Fitting a nanobody to an HD domain-containing protein

How does a binder grip a surface that is partly greasy and partly charged? This site on an HD domain-containing protein from Actinomycetes mixes aromatic and aliphatic side chains with acidic and basic ones, across helices and loops. A nanobody must cover the nonpolar parts while leaving the polar groups a partner or access to water.

Target sequence: MSLISWAYDLSEAKLRDALPRRWAHVQGVARQARTLAPVAGSDAELLEAAAILHDIGYAPDLVDTGFHPIDGATYLAKVNAPERLVHLVAHHSYAVYEAELRG

Starting nanobody: QVQLVESGGGLVQAGGSLKVSCAASGRTFRRQVLAWFRQAPGKEREFVSGINPLGNTHYADSVKGRFTISRDNTKNTVSLQMDSLKPEDTAVYYCAAEPEGFSVRVGPSEYDYWGQGTQVTVSS

Predicted structure:
């Protein structure tokens, strides 16, 4: 399977039943990321994968610190996901927080 | 809860070919890292080949160019085609799975699920 198919399957497994509104949210973010494929070039799959996985740290079996970017990234590191993907998931709340402060 | 069942082992002459297959249970098969290990009498279990969810493969140096791993996500099977077999390939071959892994790992302790093994014997 592709990286993006793997990411969708994992996110669904962690969020769909336990957190259905979160599952709907990450799918929406992933659709937005997909519209950026022409600009993202070779990174398009990576960015869409990061979008669908960015909130998996809320999943009940992944919660450790209670800070979902870290809890999600920790899980992805544990399963040896690509390092760039782990980094994007770990840092997505900082980027969102920065945008809200500037907005 | 992954169950693994190997098949296809047997006796073959040196220089011959054999295919071993592993049927896996579970709906998460397409996300699993799958690997073949082997254990000869008196030896430790050693990595042979693995395949990740994306289809990326890895081979031990001793089998590279002779063995080909493949997976079929529609049949939930992983197979090892073994060509140009040598007597030193004689071993029990084990299928192993890591249900939520991404990268192929070479250590047996990295895999949570194991089959019971299938004997491959290569005669001179």

Every structure and binding verdict here comes from computation, and none from experiment. Residues are numbered sequentially along each chain, without an antibody numbering scheme. Each trial modifies the running best, initially the starting nanobody.

What do E100F and F102V do in CDR3? The binder's E100 forms a salt bridge with target K14 and a hydrogen bond to Y75. Its F102 rests against target L3, W6, N80, A81 and P82, with a backbone hydrogen bond to V79.

Result: Predicted affinity decreases, and no reliable binding geometry emerges. Losing the carboxylate or shrinking the ring could each be responsible.

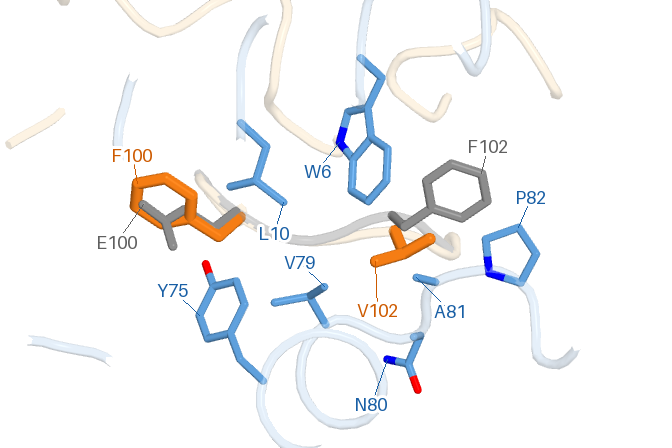
E100F and F102V overlaid on the earlier pose near target W6, Y75 and P82, with old side chains gray, new ones orange and target residues blue. Only one of the repeated predictions is pictured each time, with dashes for its possible hydrogen bonds; the text counts only contacts that most of the models share.

How about R30P with R105D? In CDR1, R30 touches target M1 and pairs with D9, while R105 in CDR3 hydrogen-bonds to target N80.

Result: The variant is a poorer predicted binder, with an uncertain placement. Proline cannot form the salt bridge and aspartate reverses a charge, but their effects are inseparable here.

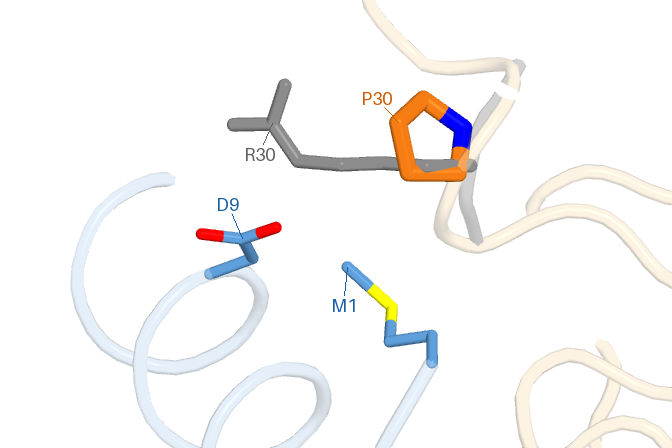
R30P beside target M1 and D9.

What follows from R31H and P53V? R31 lies against target D9 and L10. P53, in CDR2, touches target M1 and W6 and makes a backbone hydrogen bond to M1.

Result: The predicted effect is negative, and the docking is unresolved. Histidine's shorter reach or valine's freer backbone may weaken this edge of the interface.

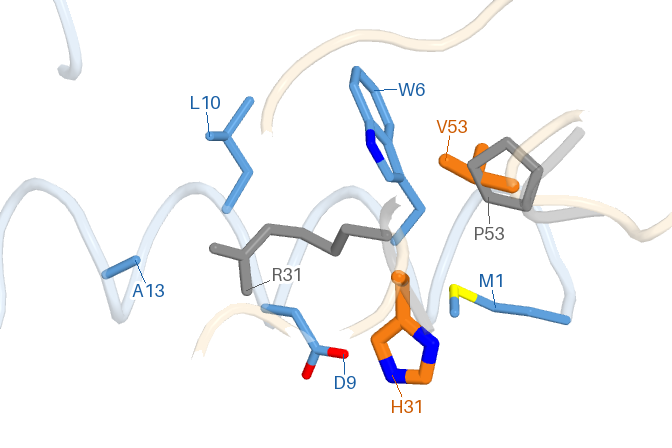
R31H and P53V near target M1, W6, D9 and L10.

What happens with N52S in CDR2 and P99K in CDR3? Neither original residue touches the target consistently.

Result: Predicted affinity increases, and this becomes the running best. The new residues also lack steady contacts, but the binder's S103 gains a hydrogen bond to target N80, while R105 trades its own for packing there. A change in loop shape is plausible, though the contacts do not settle the cause.

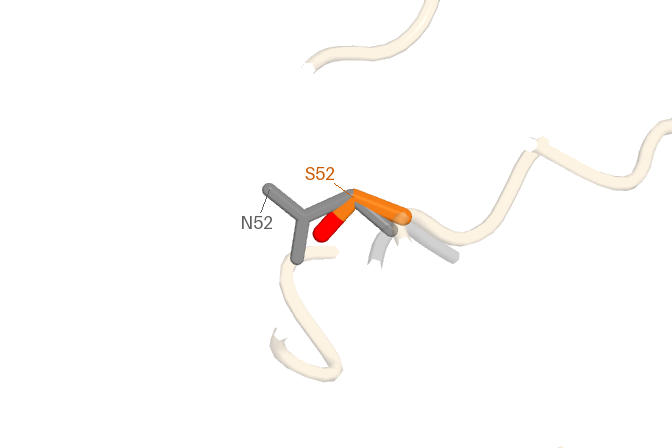
N52S, with no target residue near enough to draw.

What about R30P, L54A and R105N together? R30 now touches target M1, and L54 in CDR2 covers S2, L3 and W6. R105 leans on target N80 and hydrogen-bonds to the K78 backbone.

Result: This is a much poorer predicted binder, lacking a dependable pose. All three side chains shrink, which probably strips contact from both ends of the site.

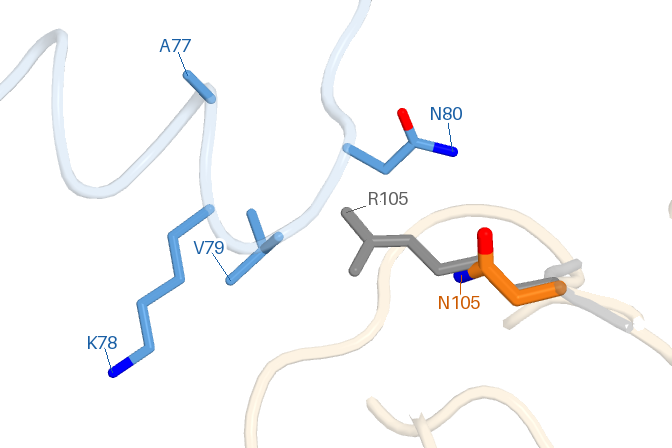
R105N overlaid on the earlier pose near target K78, V79 and N80.

How do G101N and F102Y fare? G101 only grazes target W6 and V79, while F102 sits among L3, W6 and the N80 to P82 loop.

Result: Predicted affinity decreases. Y102 keeps the phenylalanine's contacts, and N101 packs against target V79 and N80, hydrogen-bonding to the latter. However, the binder's S103 loses its hydrogen bonds to N80, and R105 its bond to K78. The new contacts seem to come at the neighbours' expense.

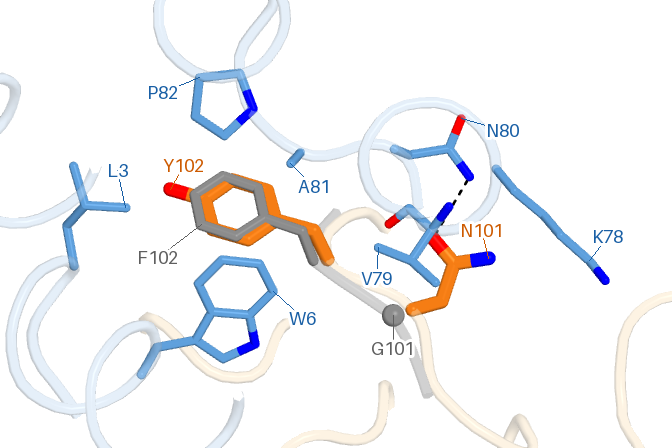
G101N and F102Y among target L3, W6, V79, N80 and P82.

What would E100Y and S103L bring? E100 engages target K14 and Y75, and S103 hydrogen-bonds to N80, including its backbone.

Result: The predicted effect is strongly negative, with no trustworthy complex. Both substitutions put bulk where smaller polar groups have partners, a likely mismatch.

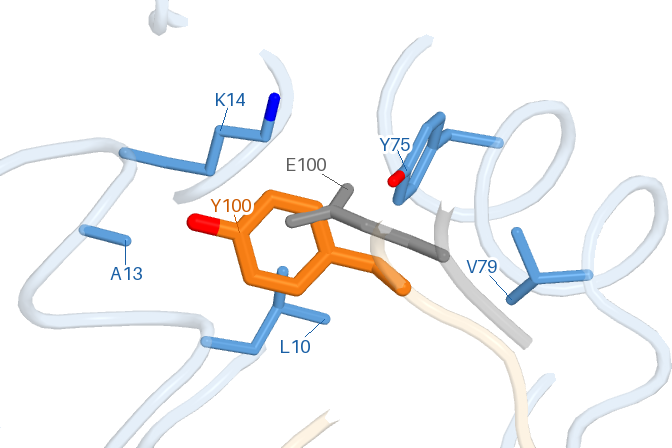
E100Y near target L10, K14 and Y75.

What of R31T with P53E? R31 touches target L10 and now forms a salt bridge with D9. P53 rests on target W6 and bonds to the M1 backbone.

Result: Predicted affinity decreases sharply, and the binder finds no clear position. Removing a positive charge and adding a negative one near the acidic D9 may both hurt.

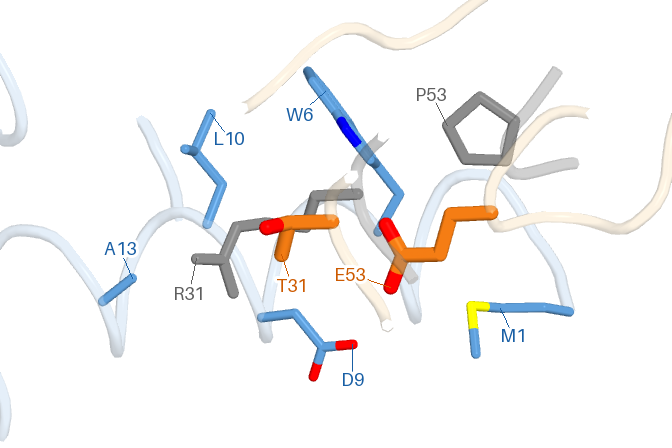
R31T and P53E near target M1, W6 and D9.

What does P53Y do alone? The proline, again, meets target W6 and the M1 backbone.

Result: The variant is a far poorer predicted binder, without a credible pose. Here a single substitution is responsible. Since the valine and glutamate variants also lose ground, proline's compact, rigid ring probably helps align the backbone with M1.

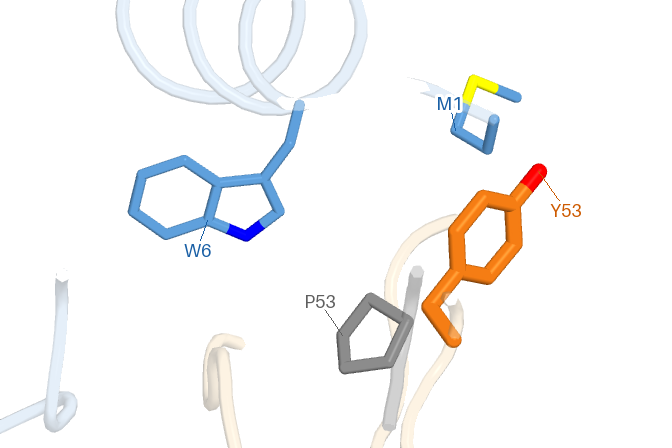
P53Y beside target M1 and W6.

And G107S? This CDR3 glycine makes no lasting target contact.

Result: Predicted affinity is essentially unchanged, and the substitution is not kept. Serine also stays off the target, although the binder's R30 gains packing on D9. The position appears to tolerate a small side chain.

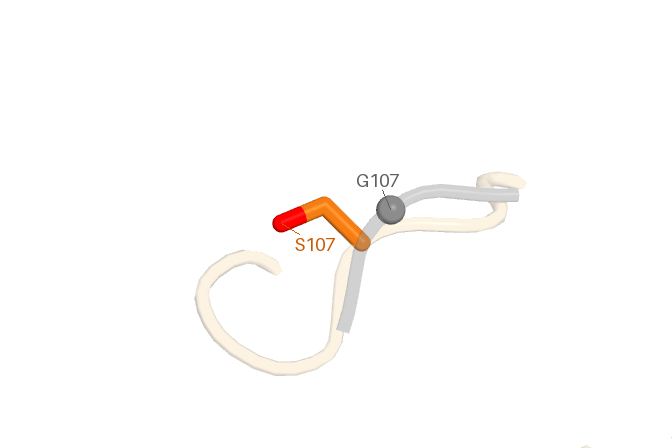
G107S, with no target residue within drawing range.

What comes of Q32N, E100D and R105Q? Q32 in CDR1 has no steady target partner. E100 engages target K14 and Y75, and R105 meets N80 and the K78 backbone.

Result: This is a much better predicted binder and the new running best. D100 keeps both polar interactions and adds packing on target L10 and Y75. Q105 still touches N80 without bonding to K78, and N32 remains out of contact. The binder's P53 gains contact with M1, though S103 loses a hydrogen bond to N80 and K99 sits near the like-charged target K14. The shorter acid may let the loop settle closer, but no substitution can claim the gain alone.

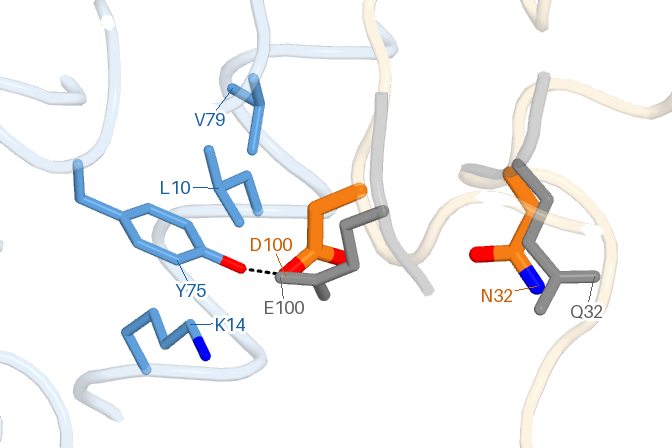
Q32N and E100D, with target L10, K14, Y75 and V79.

How does the design respond to L54T and G101N? L54 now touches target S2 and W6, and G101 brushes W6 and V79.

Result: The predicted effect is heavily negative, and the pose is in doubt. Threonine offers less nonpolar surface, and asparagine may crowd a turn suited to glycine.

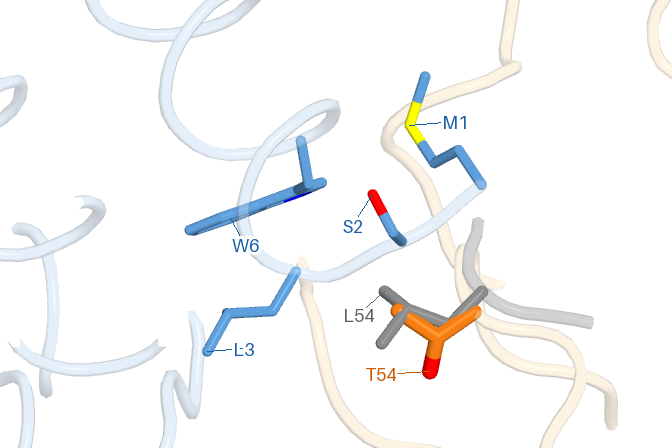
L54T near target M1, S2, L3 and W6.

What about R30T, L54I and G101S? R30 touches target M1 and pairs with D9, L54 meets S2 and W6, and G101 skims W6 and V79.

Result: Predicted affinity decreases greatly, with no convincing arrangement of the chains. The lost charge, isoleucine's earlier branching and the added side chain at 101 are all suspects.

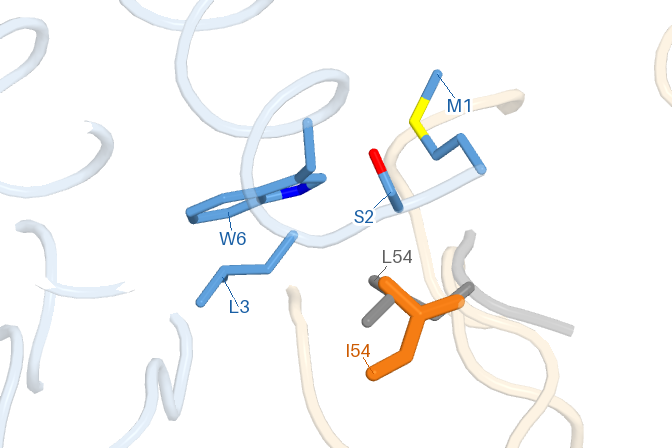
L54I beside target S2, L3 and W6.

What do L54I, D100Y and F102Y produce? L54 contacts target S2 and W6, and D100 meets L10, K14 and Y75. F102 lies between target L3, W6 and the N80 loop.

Result: This is a far poorer predicted binder, and its orientation is undetermined. Every variant with an aromatic residue at 100 has lost ground, suggesting that the acid matters, though each carries other changes.

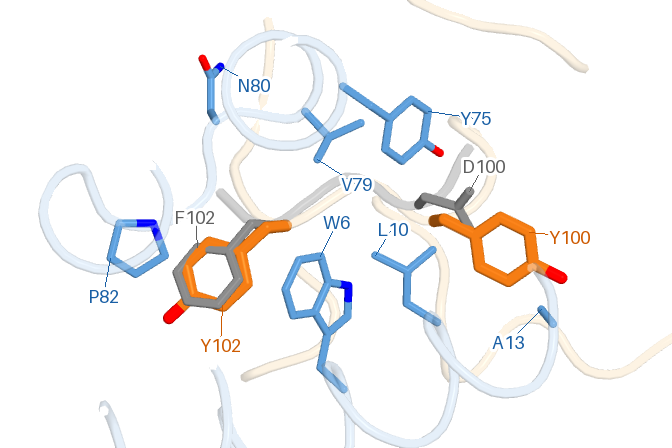
D100Y and F102Y near target W6, L10, Y75 and P82.

What happens with E98P, G101P and F102W in CDR3? E98 lightly touches target K78, V79 and N80, and G101 grazes W6 and V79. F102 holds its place by target L3, W6 and N80 to P82.

Result: Predicted affinity decreases steeply, and the binder shifts. Neither proline makes steady contact, and W102 lies on target W6, D9, L10, A13 and V79, without the backbone bond. The binder's N56 reaches N80 and L54 moves from S2 to L3, while R31 leaves L10 and P53 stops packing on M1. The larger ring or the stiffened loop may prevent the earlier fit.

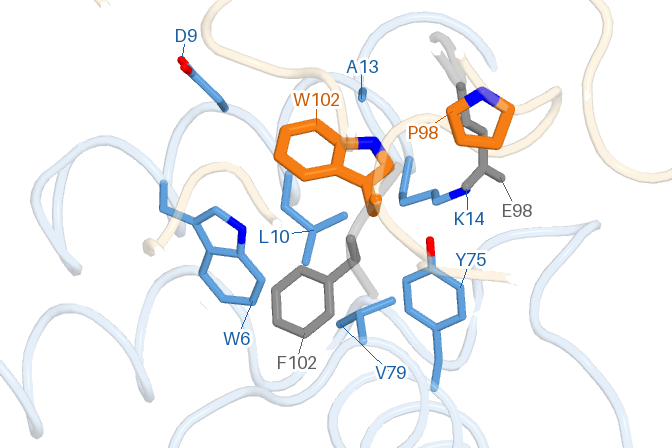
E98P and F102W near target W6, D9, L10 and V79, with the old binder overlaid on the new pose.

What does V33A do? This CDR1 valine has no steady contact with the target.

Result: The predicted effect is positive, and the substitution is kept. A33 makes no steady contact either, but the binder's R31 gains packing and a backbone hydrogen bond with target W6. The smaller side chain may give CDR1 room to settle.

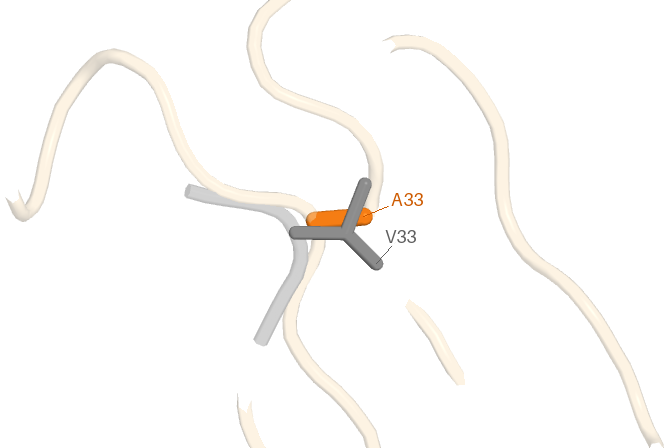
V33A, with no target residue close enough to show.

The overall best carries Q32N, V33A, N52S, P99K, E100D and R105Q. It is a far better predicted binder than the start, with a confidently modelled interface.

Final nanobody: QVQLVESGGGLVQAGGSLKVSCAASGRTFRRNALAWFRQAPGKEREFVSGISPLGNTHYADSVKGRFTISRDNTKNTVSLQMDSLKPEDTAVYYCAAEKDGFSVQVGPSEYDYWGQGTQVTVSS

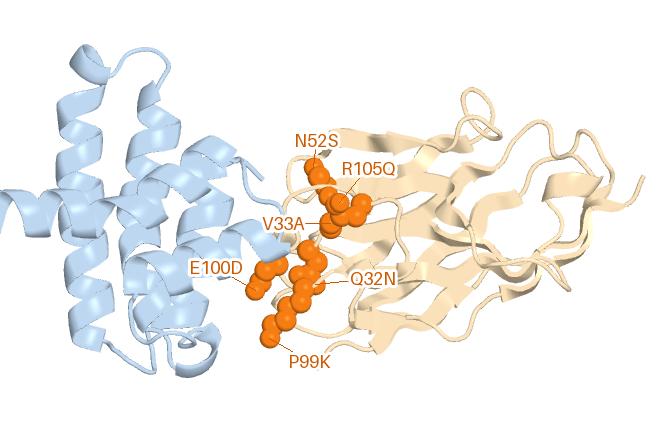
The final complex, with the target pale blue, the binder pale orange and side chains that differ from the start as orange spheres.

What, then, does this target want? The predictions favor phenylalanine at binder position 102, against target L3, W6 and the N80 loop, with a flexible glycine before it. They favor proline at 53 and leucine at 54 along the target's N-terminus, and arginines at 30 and 31 facing D9. Position 100 suits a short acid against target L10 and Y75, although its salt bridge with K14 is absent from the final model. The polar E98, S103 and Q105 attend to target N80.

The predictions disfavor tyrosine at 53 and, less certainly because substitutions came in groups, aromatics at 100, a resized residue at 102 and loss of the CDR1 arginines. They also reward some changes just behind the interface, such as alanine at 33, which may help the contact residues sit better.